Side-chain swaps in an antibody Fv against a Tfx family DNA-binding protein

The starting design was an antibody Fv set against helices and an adjoining loop of a Tfx family DNA-binding protein from the TACK group. All structures and binding effects here were computed; none was measured.

Target, possibly one domain of the protein: MPRKYGFLSELQFKVLQLRVERGLSQAEVAKTLGTTRENVTIIENRAKRNVRLAEETIQAYKALLCAAKVNIKAGTHLVDVPGIVVKAGDEIGVKLKVNFTRIYDEVRFKAGDRVSGSRVVKPFTIAIFRDGNIEVTRGLE

Starting Fv: VH: QVQLQQSGDDLVKPGASVKLSCKASGYTFTDDFMDWIKQRPGQGLEWIGRIVPAKGKVYYNEIFKGKATLTVDISSSTAYIQLSSLSSEDSAVYFCARLEFVIGGMDYWGQGTSVTVSS VL: DIQMTQSPASLSASVGETVTITCRTSGDVRSGLAWYQQKQGKSPQLLVYNTNRLKDGVPSRFSGSGSVTQYTLKISSLQPEDFGNYYCQHDIFMEVTFGGGTKVEIK

Co-folded model of the target and the binder:
């Protein structure tokens, strides 16, 4: 059937849409769809399970694509981070698909709490993928 | 308290150079970034570049390469912009502003320095 | 390069009205968008960062929203001190882009 919503059925998507976009309770969704609140709960739980499984599938696939991990130590100056990543990619024969601006944006978005001013104050990890993409992740807490 | 105190307004002749200053206080100068912004009369904001005081590294907006030179003097906590080969298009107010990396925004601004280029 | 299109270029509103200013970006800026107010003859002042975070000391009648490529600054219950120019801005560290500005005039 339609692939418009990935692994979510049209009904599953509609239930989530009413809950998320319109803020309706399960009872209000049930009234809107002409069904029981219990049935809405079942549909929503299946929808959320499908979302969780899809997220887990994507993470498993990314793990297969990961070619290297680079630890960015506390004390590292932010300006030096893209050069460290490029050097690590070169050592494993991976040409990065992203420019320095994108690397800084990833650090800000994913590890901003690890940075103070222009310096890294708590370590974080940058994964390099075989396709030349990167991902910034937090290190062990 | 963070303050950025800019040098006084200048009236300069075409073809000359001018060097404007921005003295920082209330924070550790080498802990953050400093940006320079141009605003012509009645116009919007135009980013000139960013200097990293701790490293002396500069990132320029391409259209200001060759026009602007950003430097710092760490011992005086002062950032500078030098504008060369001045023309009427360089008549503007020039601001320094501290860039806070995590927020991606300029949380403190200098008062601006007006440069007027006339014969 | 991320292009920034800010609208409207100008507006007039009465004290007490609610106004909305929009900034569109040519690419996803991950909600990393800031808003500034500049009163005539003064330096710009940061109002909102990261889309919806109010800088300390900014009145709660200012609010930001948006995602991906469309962002909005809302001024509820406009006050006389709110007239001036407003700019959106994004920063991908080595690249800063300002919107073209919106002039807000109090009627």
């Amino acid at each position: 059937m339609p692939r418009k919503y990935g692994f979510l059925s049209e009904l599953q998507f509609k239930v989530l849409q009413l809950r998320v976009e319109r803020g309706l309770s399960q009872a209000e969704v049930a009234k809107t769809l002409g069904t029981t609140r219990e049935n809405v709960t079942i549909i929503e739980n299946r929808a959320k399970r499908n979302v969780r499984l899809a997220e887990e599938t994507i993470q498993a696939y990314k793990a297969l694509l990961c070619a290297a991990k680079v630890n960015i130590k506390a004390g590292t100056h932010l300006v030096d981070v893209p050069g460290i990543v490029v050097k690590a990619g070169d050592e494993i024969g991976v040409k990065l698909k992203v420019n320095f601006t994108r690397i800084y944006d990833e650090v800000r978005f994913k590890a901003g709490d690890r940075v103070s001013g222009s310096r890294v104050v708590k370590p974080f990890t940058i994964a390099i993928f075989r396709d030349g993409n990167i991902e910034v992740t937090r290190g062990l807490e | 308290q963070v303050q950025l105190q800019q040098s006084g307004d200048d009236l300069v002749k075409p073809g000359a150079s001018v060097k404007l200053s921005c003295k920082a206080s209330g924070y550790t100068f080498t802990d953050d970034f400093m940006d320079w912004i141009k605003q012509r009369p009645g116009q919007g904001l135009e980013w000139i570049g960013r200097i990293v005081p701790a490293k002396g590294k500069v990132y320029y907006n391409e259209i200001f390469k060759g026009k602007a030179t950003l430097t710092v003097d760490i011992s005086s906590s002062t950032a500078y912009i030098q504008l060369s080969s001045l023309s009427s298009e360089d008549s503007a107010v020039y601001f320094c502003a501290r860039l806070e990396f995590v927020i991606g925004g300029m949380d403190y601004w200098g008062q601006g320095t007006s440069v007027t280029v006339s014969s | 390069d991320i292009q920034m299109t800010q609208s409207p270029a100008s507006l007039s509103a009465s004290v007490g009205e609610t106004v909305t200013i929009t900034c569109r970006t040519s690419g996803d800026v991950r909600s990393g968008l800031a808003w500034y107010q500049q009163k005539q003859g003064k330096s710009p002042q940061l109002l909102v960062y990261n889309t919806n975070r109010l800088k300390d000391g900014v009145p709660s009648r200012f609010s930001g929203s948006g995602s991906v490529t469309q962002y909005t600054l809302k001024i509820s219950s406009l006050q006389p001190e709110d007239f001036g120019n407003y700019y959106c801005q994004h920063d991908i560290f080595m690249e800063v882009t300002f919107g073209g500005g919106t002039k807000v005039e109090i009627k």

H: and L: mark the binder's heavy and light chains, each numbered sequentially; unprefixed residues belong to the target. H:F101, in CDR-H3, rested against L78, V107, R108 and V115. H:V52 and H:K55 covered the H77 to D80 stretch, while H:D31 and H:F33 met the loop residue S118. The light chain faced the helix running through T101, Y104 and R108, using L:R30 and CDR-L3. Each mutant was compared with the parent, meaning the best design up to that point.

1. F to L at position H:33 sharply reduced predicted binding. The phenylalanine had lain against S118, and with leucine the complex could no longer be placed reliably. A flat ring may fit against this loop in a way that a smaller, branched side chain cannot.

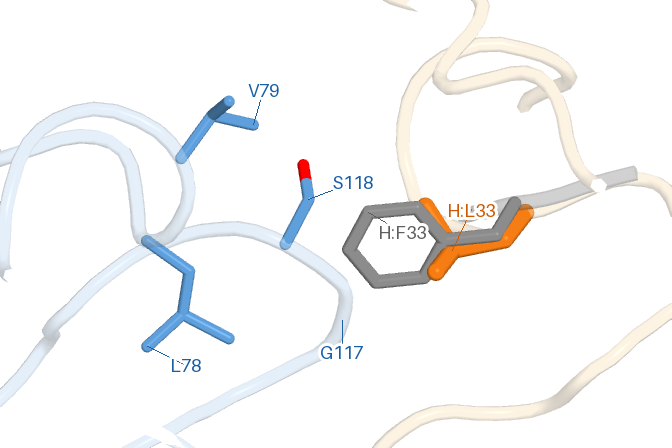
F to L at H:33 near V79 and S118, overlaid on the parent's pose, with the old side chain gray, the new one orange and target residues blue. These views use one predicted model apiece and draw its polar contacts as dashes; the text follows the consensus of the predictions, so the two can differ.

2. With F to N at position L:93 and M to I at position L:94, the mutant scored far below the parent. L:F93 had packed against Y104, whereas L:M94 only grazed T101. No dependable pose emerged. Losing the ring is the likelier cause, although this pair did not separate the two swaps.

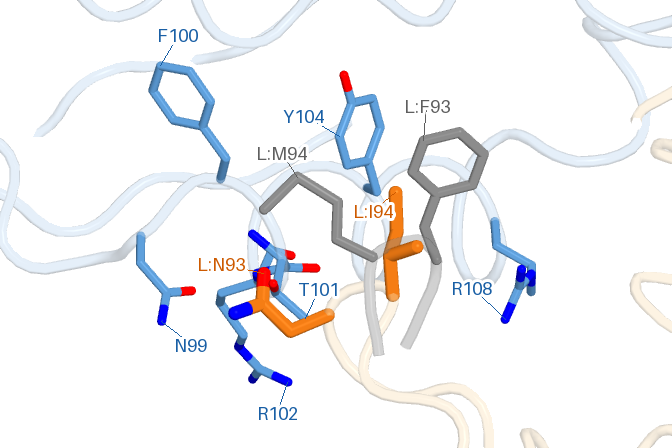
F to N at L:93 and M to I at L:94 near T101 and Y104, overlaid on the parent's pose.

3. Combining V to P at position H:52 with G to T at position H:104 made the modelled interface deteriorate badly. The valine had sat against V79 and the glycine had brushed R108; the mutant's placement was uncertain. Proline restricts the backbone and threonine needs more room than glycine, so either could have distorted its loop.

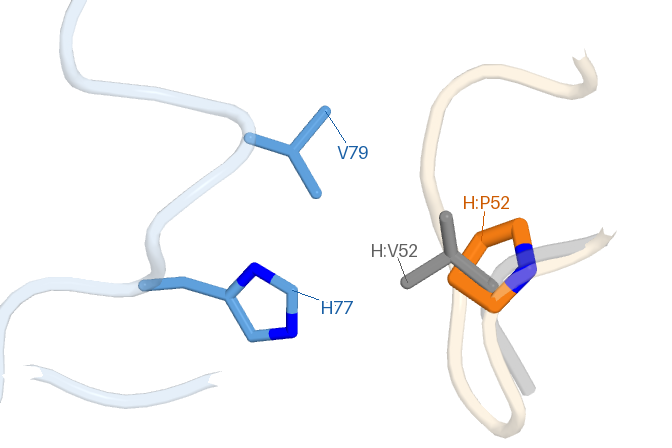
V to P at H:52 beside H77 and V79, overlaid on the parent's pose.

4. F to A at position L:93, on its own, was expected to hurt binding severely. Alanine removed the ring that had met Y104, and no convincing pose remained. This suggested that the contact was a real support for the modelled complex, one that a methyl group was too short to supply.

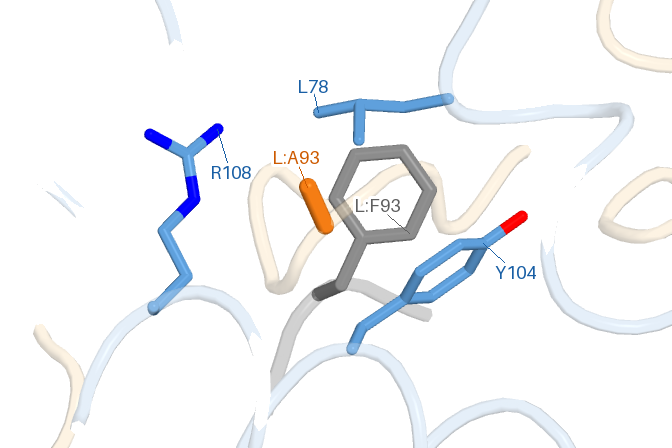
F to A at L:93 with L78, Y104 and R108.

5. The swaps D to E at position H:31, G to Q at position H:104 and R to I at position L:30 together left the modelled interaction much weaker. L:R30 had formed salt bridges with D105 and E106 and leaned on F109, despite lying near the like-charged R102. H:D31 had bonded to S118 backbone to backbone. Isoleucine cannot pair with acids, and glutamine might have crowded R108, but without a trustworthy pose the blame stayed shared.

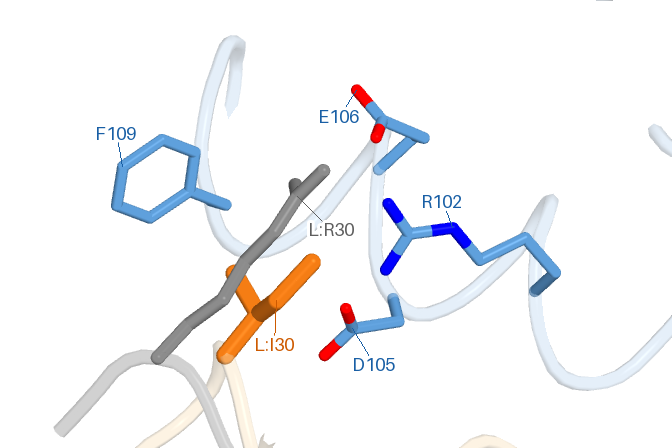
R to I at L:30 among R102, D105, E106 and F109, overlaid on the parent's pose.

6. After D to Y at position L:91, predicted binding fell steeply. The aspartate had held R108 through a salt bridge and a backbone hydrogen bond, and the mutant found no settled position. The lost charge, the added bulk beside R108, or both could explain it.

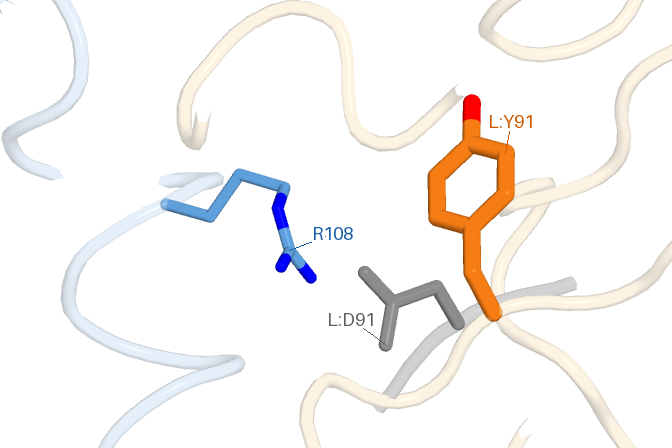
D to Y at L:91 next to R108.

7. A mutant carrying K to R at position H:55, G to V at position H:104 and F to Q at position L:93 scored far below the parent. The lysine had lain against H77 and paired with D80. Arginine kept the charge, but no reliable model showed whether it kept the pairing. The missing L:93 ring or the bulk at H:104 might have been enough to cause the drop.

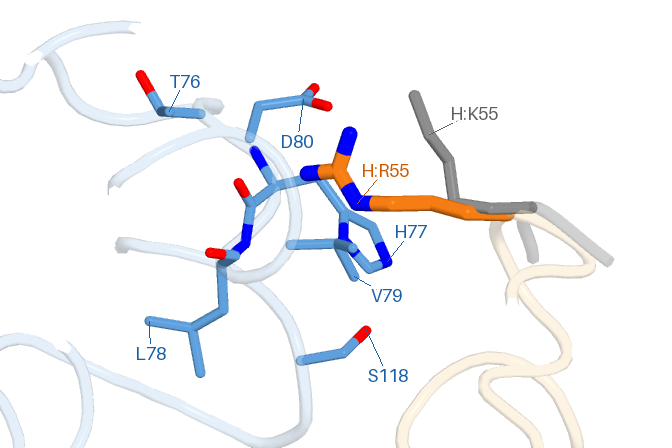
K to R at H:55 near H77, V79 and D80, overlaid on the parent's pose.

8. G to I at position L:32 improved predicted binding. Glycine had made no lasting contact, while isoleucine packed against R108. Arginine offers a long hydrocarbon stem and a flat face as well as a charge, so the new side chain probably filled empty space alongside it. This mutant became the parent.

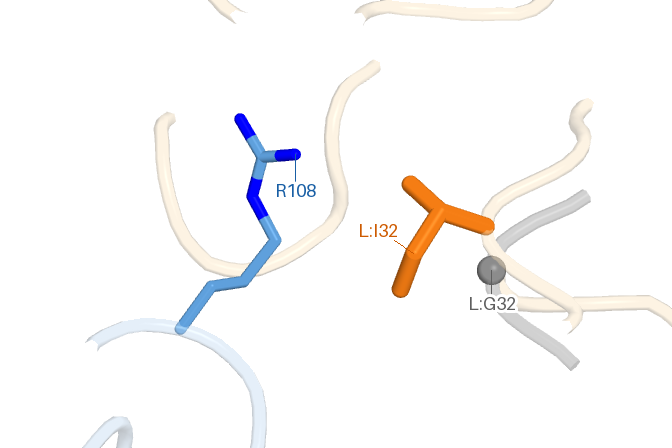
G to I at L:32 beside R108.

9. With L to F at position H:99 and I to N at position L:92, the modelled interaction got stronger. The phenylalanine just reached R108, which leucine had not steadily touched. Asparagine rested on T101 as isoleucine had, and L:M94 lost a contact with Y104. These small shifts did not clearly account for the gain. Both swaps were carried forward.

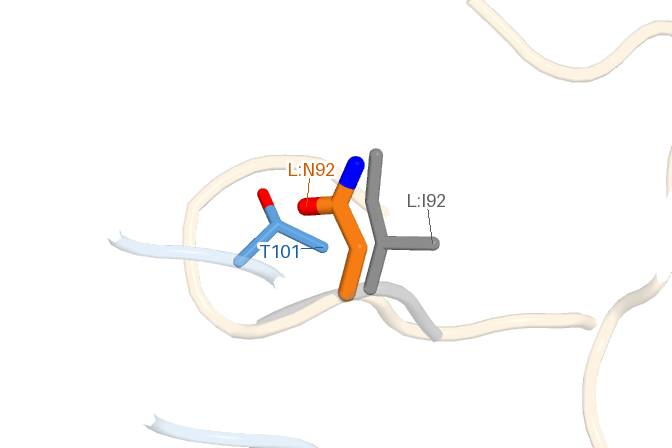
I to N at L:92 beside T101.

10. D to W at position H:32, V to I at position L:29 and K to A at position L:55 left predicted binding essentially unchanged. Tryptophan packed against G117, where aspartate had only skimmed the loop; neither light-chain site engaged the target before or after. H:E100 gained a hydrogen bond to the G117 backbone, L:R30 paired with D105, and L:N92 traded packing on T101 for a backbone hydrogen bond. L:D91, however, lost its backbone bond to R108. Gains and losses may have cancelled, and the parent was retained.

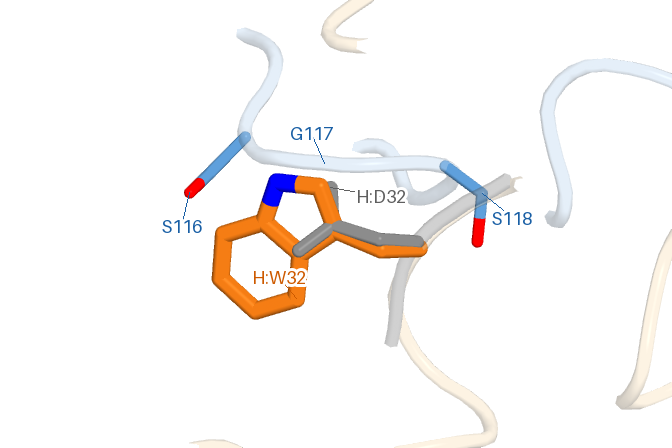
D to W at H:32 along S116, G117 and S118.

11. F to M at position H:99 scored about level with the parent. Methionine, like phenylalanine, made only glancing contact with R108, so a ring did not appear essential here. Phenylalanine stayed.

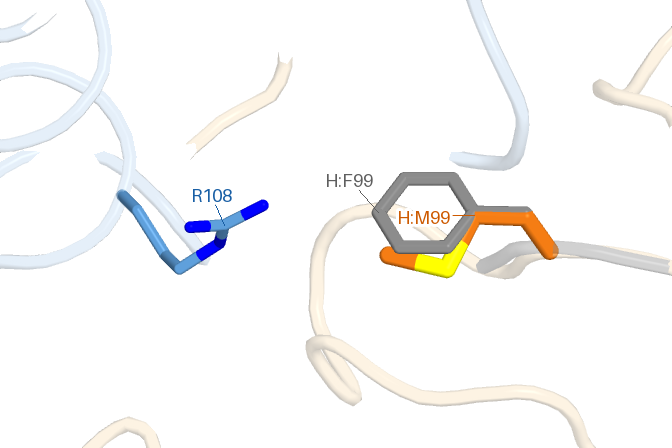
F to M at H:99 near R108.

12. D to Q at position H:32, F to L at position H:101 and F to I at position L:93 together greatly reduced predicted binding. H:D32 had been marginal, but H:F101 had nestled among L78, Y104, V107, R108 and V115, and L:F93 by then touched L78, V79 and Y104. The mutant had no credible pose. Both replacements for phenylalanine were still hydrophobic, which hinted that ring size and shape mattered at one or both sites.

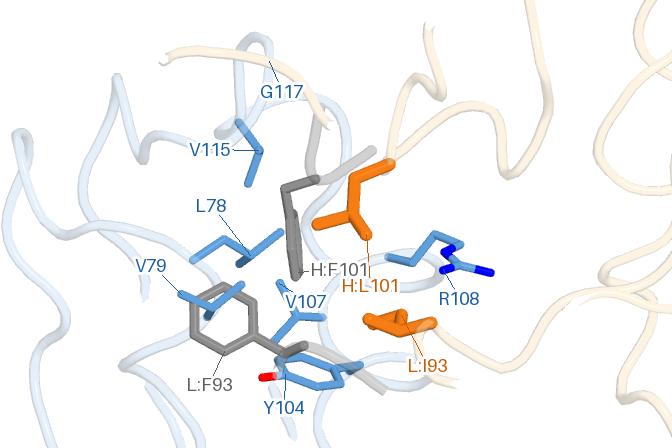
F to L at H:101 and F to I at L:93 around L78, V79, Y104, V107 and R108.

13. Y to W at position H:59 made no real difference to predicted binding. Tyrosine had grazed V79 and Y104, and tryptophan grazed only V79, while L:R30 picked up a salt bridge with D105. The position seemed too peripheral for a larger ring to pay off, and the swap was dropped.

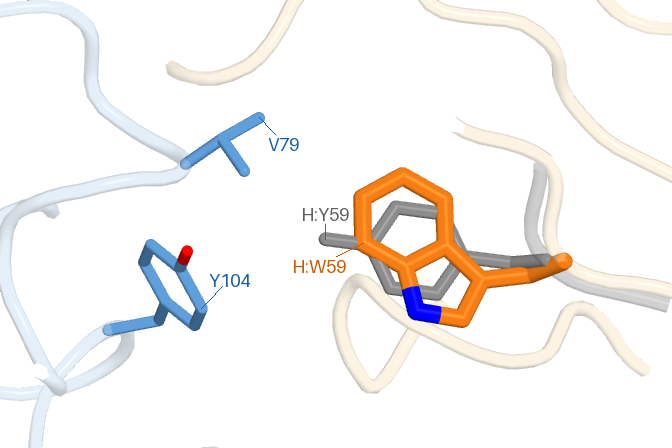
Y to W at H:59 near V79 and Y104.

14. When D to W at position H:32 was combined with F to Y at position L:93 and M to G at position L:94, the modelled interface improved. Tyrosine kept the Y104 contact, packed on T101 and D105 in place of L78 and V79, and hydrogen-bonded to R108 and to D105, including its backbone. Glycine gave up methionine's contacts with F100 and T101, perhaps making room for that shift. H:W32 covered G117 and bonded to S118 through its backbone, H:E100 engaged G117, and H:F33 reached V79. L:R30 was no longer close to R102, while L:D91 lost its salt bridge and hydrogen bond to R108. No swap could be credited alone, and all three entered the parent.

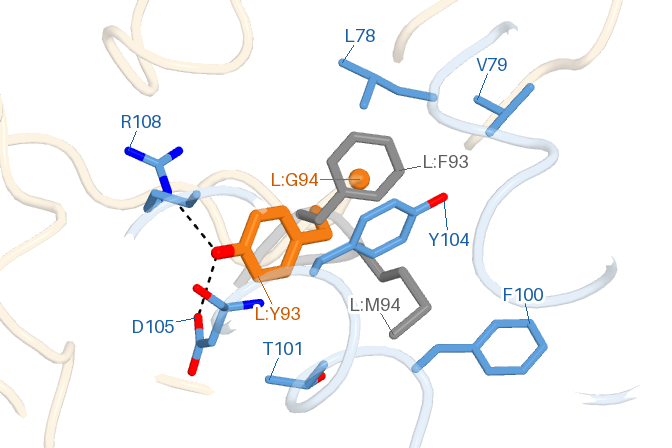
F to Y at L:93 and M to G at L:94 near T101, Y104, D105 and R108.

15. Y to G at position L:93 made the modelled interaction far weaker. Glycine kept none of tyrosine's packing or hydrogen bonds along the helix. The heavy chain also lost backbone hydrogen bonds, from H:W32 to S118, H:F101 to G117 and H:V102 to R108, suggesting that the tyrosine helped seat the whole Fv.

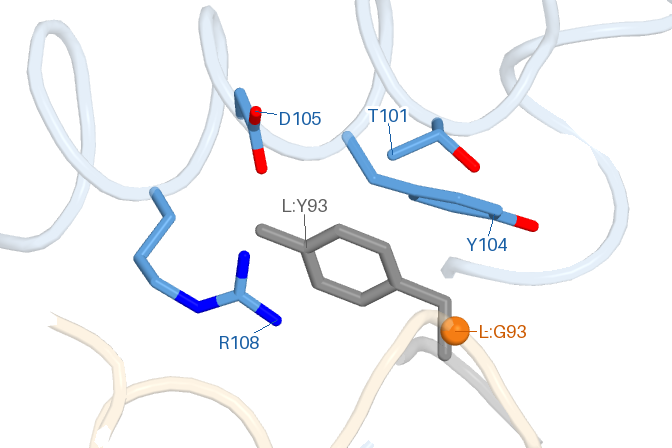
Y to G at L:93 with T101, Y104, D105 and R108.

16. D to K at position H:31, I to Y at position L:32 and Y to W at position L:93 produced a mutant that scored below the parent. Lysine kept the backbone bonds to S118 but lost aspartate's salt bridge with R119. L:Y32 packed on R108 and F109 as isoleucine had, adding a hydrogen bond to the R108 backbone. L:W93 retained only the Y104 contact. H:W32 lost its bond to S118 and H:E100 let go of G117. New contacts from H:F33 to L78 and from L:R30 to E106 and F109 apparently did not compensate, so the parent stood.

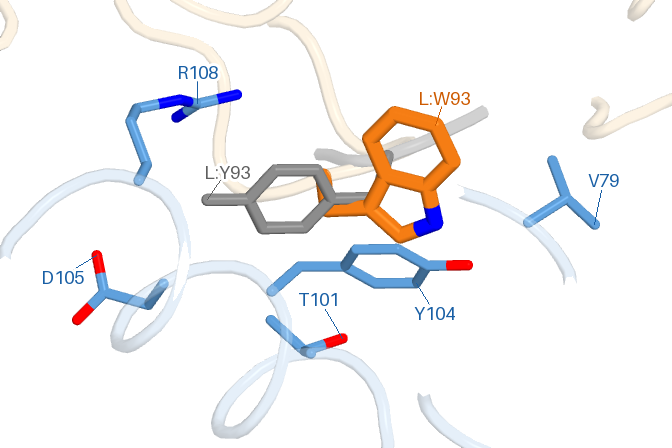
Y to W at L:93 near T101, Y104, D105 and R108.

The best design overall was mutant 14, which scored far above the start and had a confidently modelled interface. It carried W at H:32, F at H:99, I at L:32, N at L:92, Y at L:93 and G at L:94.

Final Fv: VH: QVQLQQSGDDLVKPGASVKLSCKASGYTFTDWFMDWIKQRPGQGLEWIGRIVPAKGKVYYNEIFKGKATLTVDISSSTAYIQLSSLSSEDSAVYFCARFEFVIGGMDYWGQGTSVTVSS VL: DIQMTQSPASLSASVGETVTITCRTSGDVRSILAWYQQKQGKSPQLLVYNTNRLKDGVPSRFSGSGSVTQYTLKISSLQPEDFGNYYCQHDNYGEVTFGGGTKVEIK

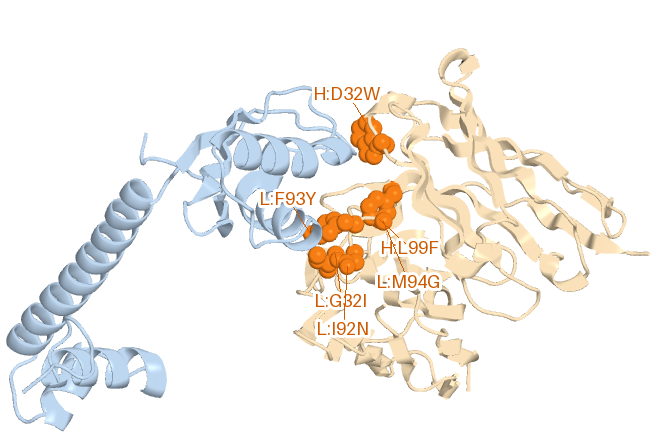
The whole final complex, with the target pale blue, the binder pale orange and side chains that differ from the start as orange spheres.

For this target, the predictions favored a binder that surrounded R108 and laid an aromatic ring against Y104. Tyrosine at L:93 did this while also hydrogen-bonding to D105 and R108. Hydrophobic bulk at L:32 helped beside R108, and in the final model L:N50 and the backbones of H:F101 and H:V102 bonded to that arginine too. The H:F101 ring occupied the patch around L78, V107 and V115, though it was never swapped alone.

Around this core, the favored design had phenylalanine at H:33 against V79 and S118, valine at H:52 on V79, and H:W32 and H:E100 along G117. Its charges were complementary: H:D31 with R119, H:K55 with D80 and L:R30 with D105.

The predictions argued most clearly against small residues at L:93, leucine at H:33 and tyrosine at L:91, even though the final design did without the L:D91 salt bridge. Enlarging H:G104 also looked risky, but was only tried alongside other swaps. Single swaps at the fringe, methionine at H:99 and tryptophan at H:59, offered no predicted gain.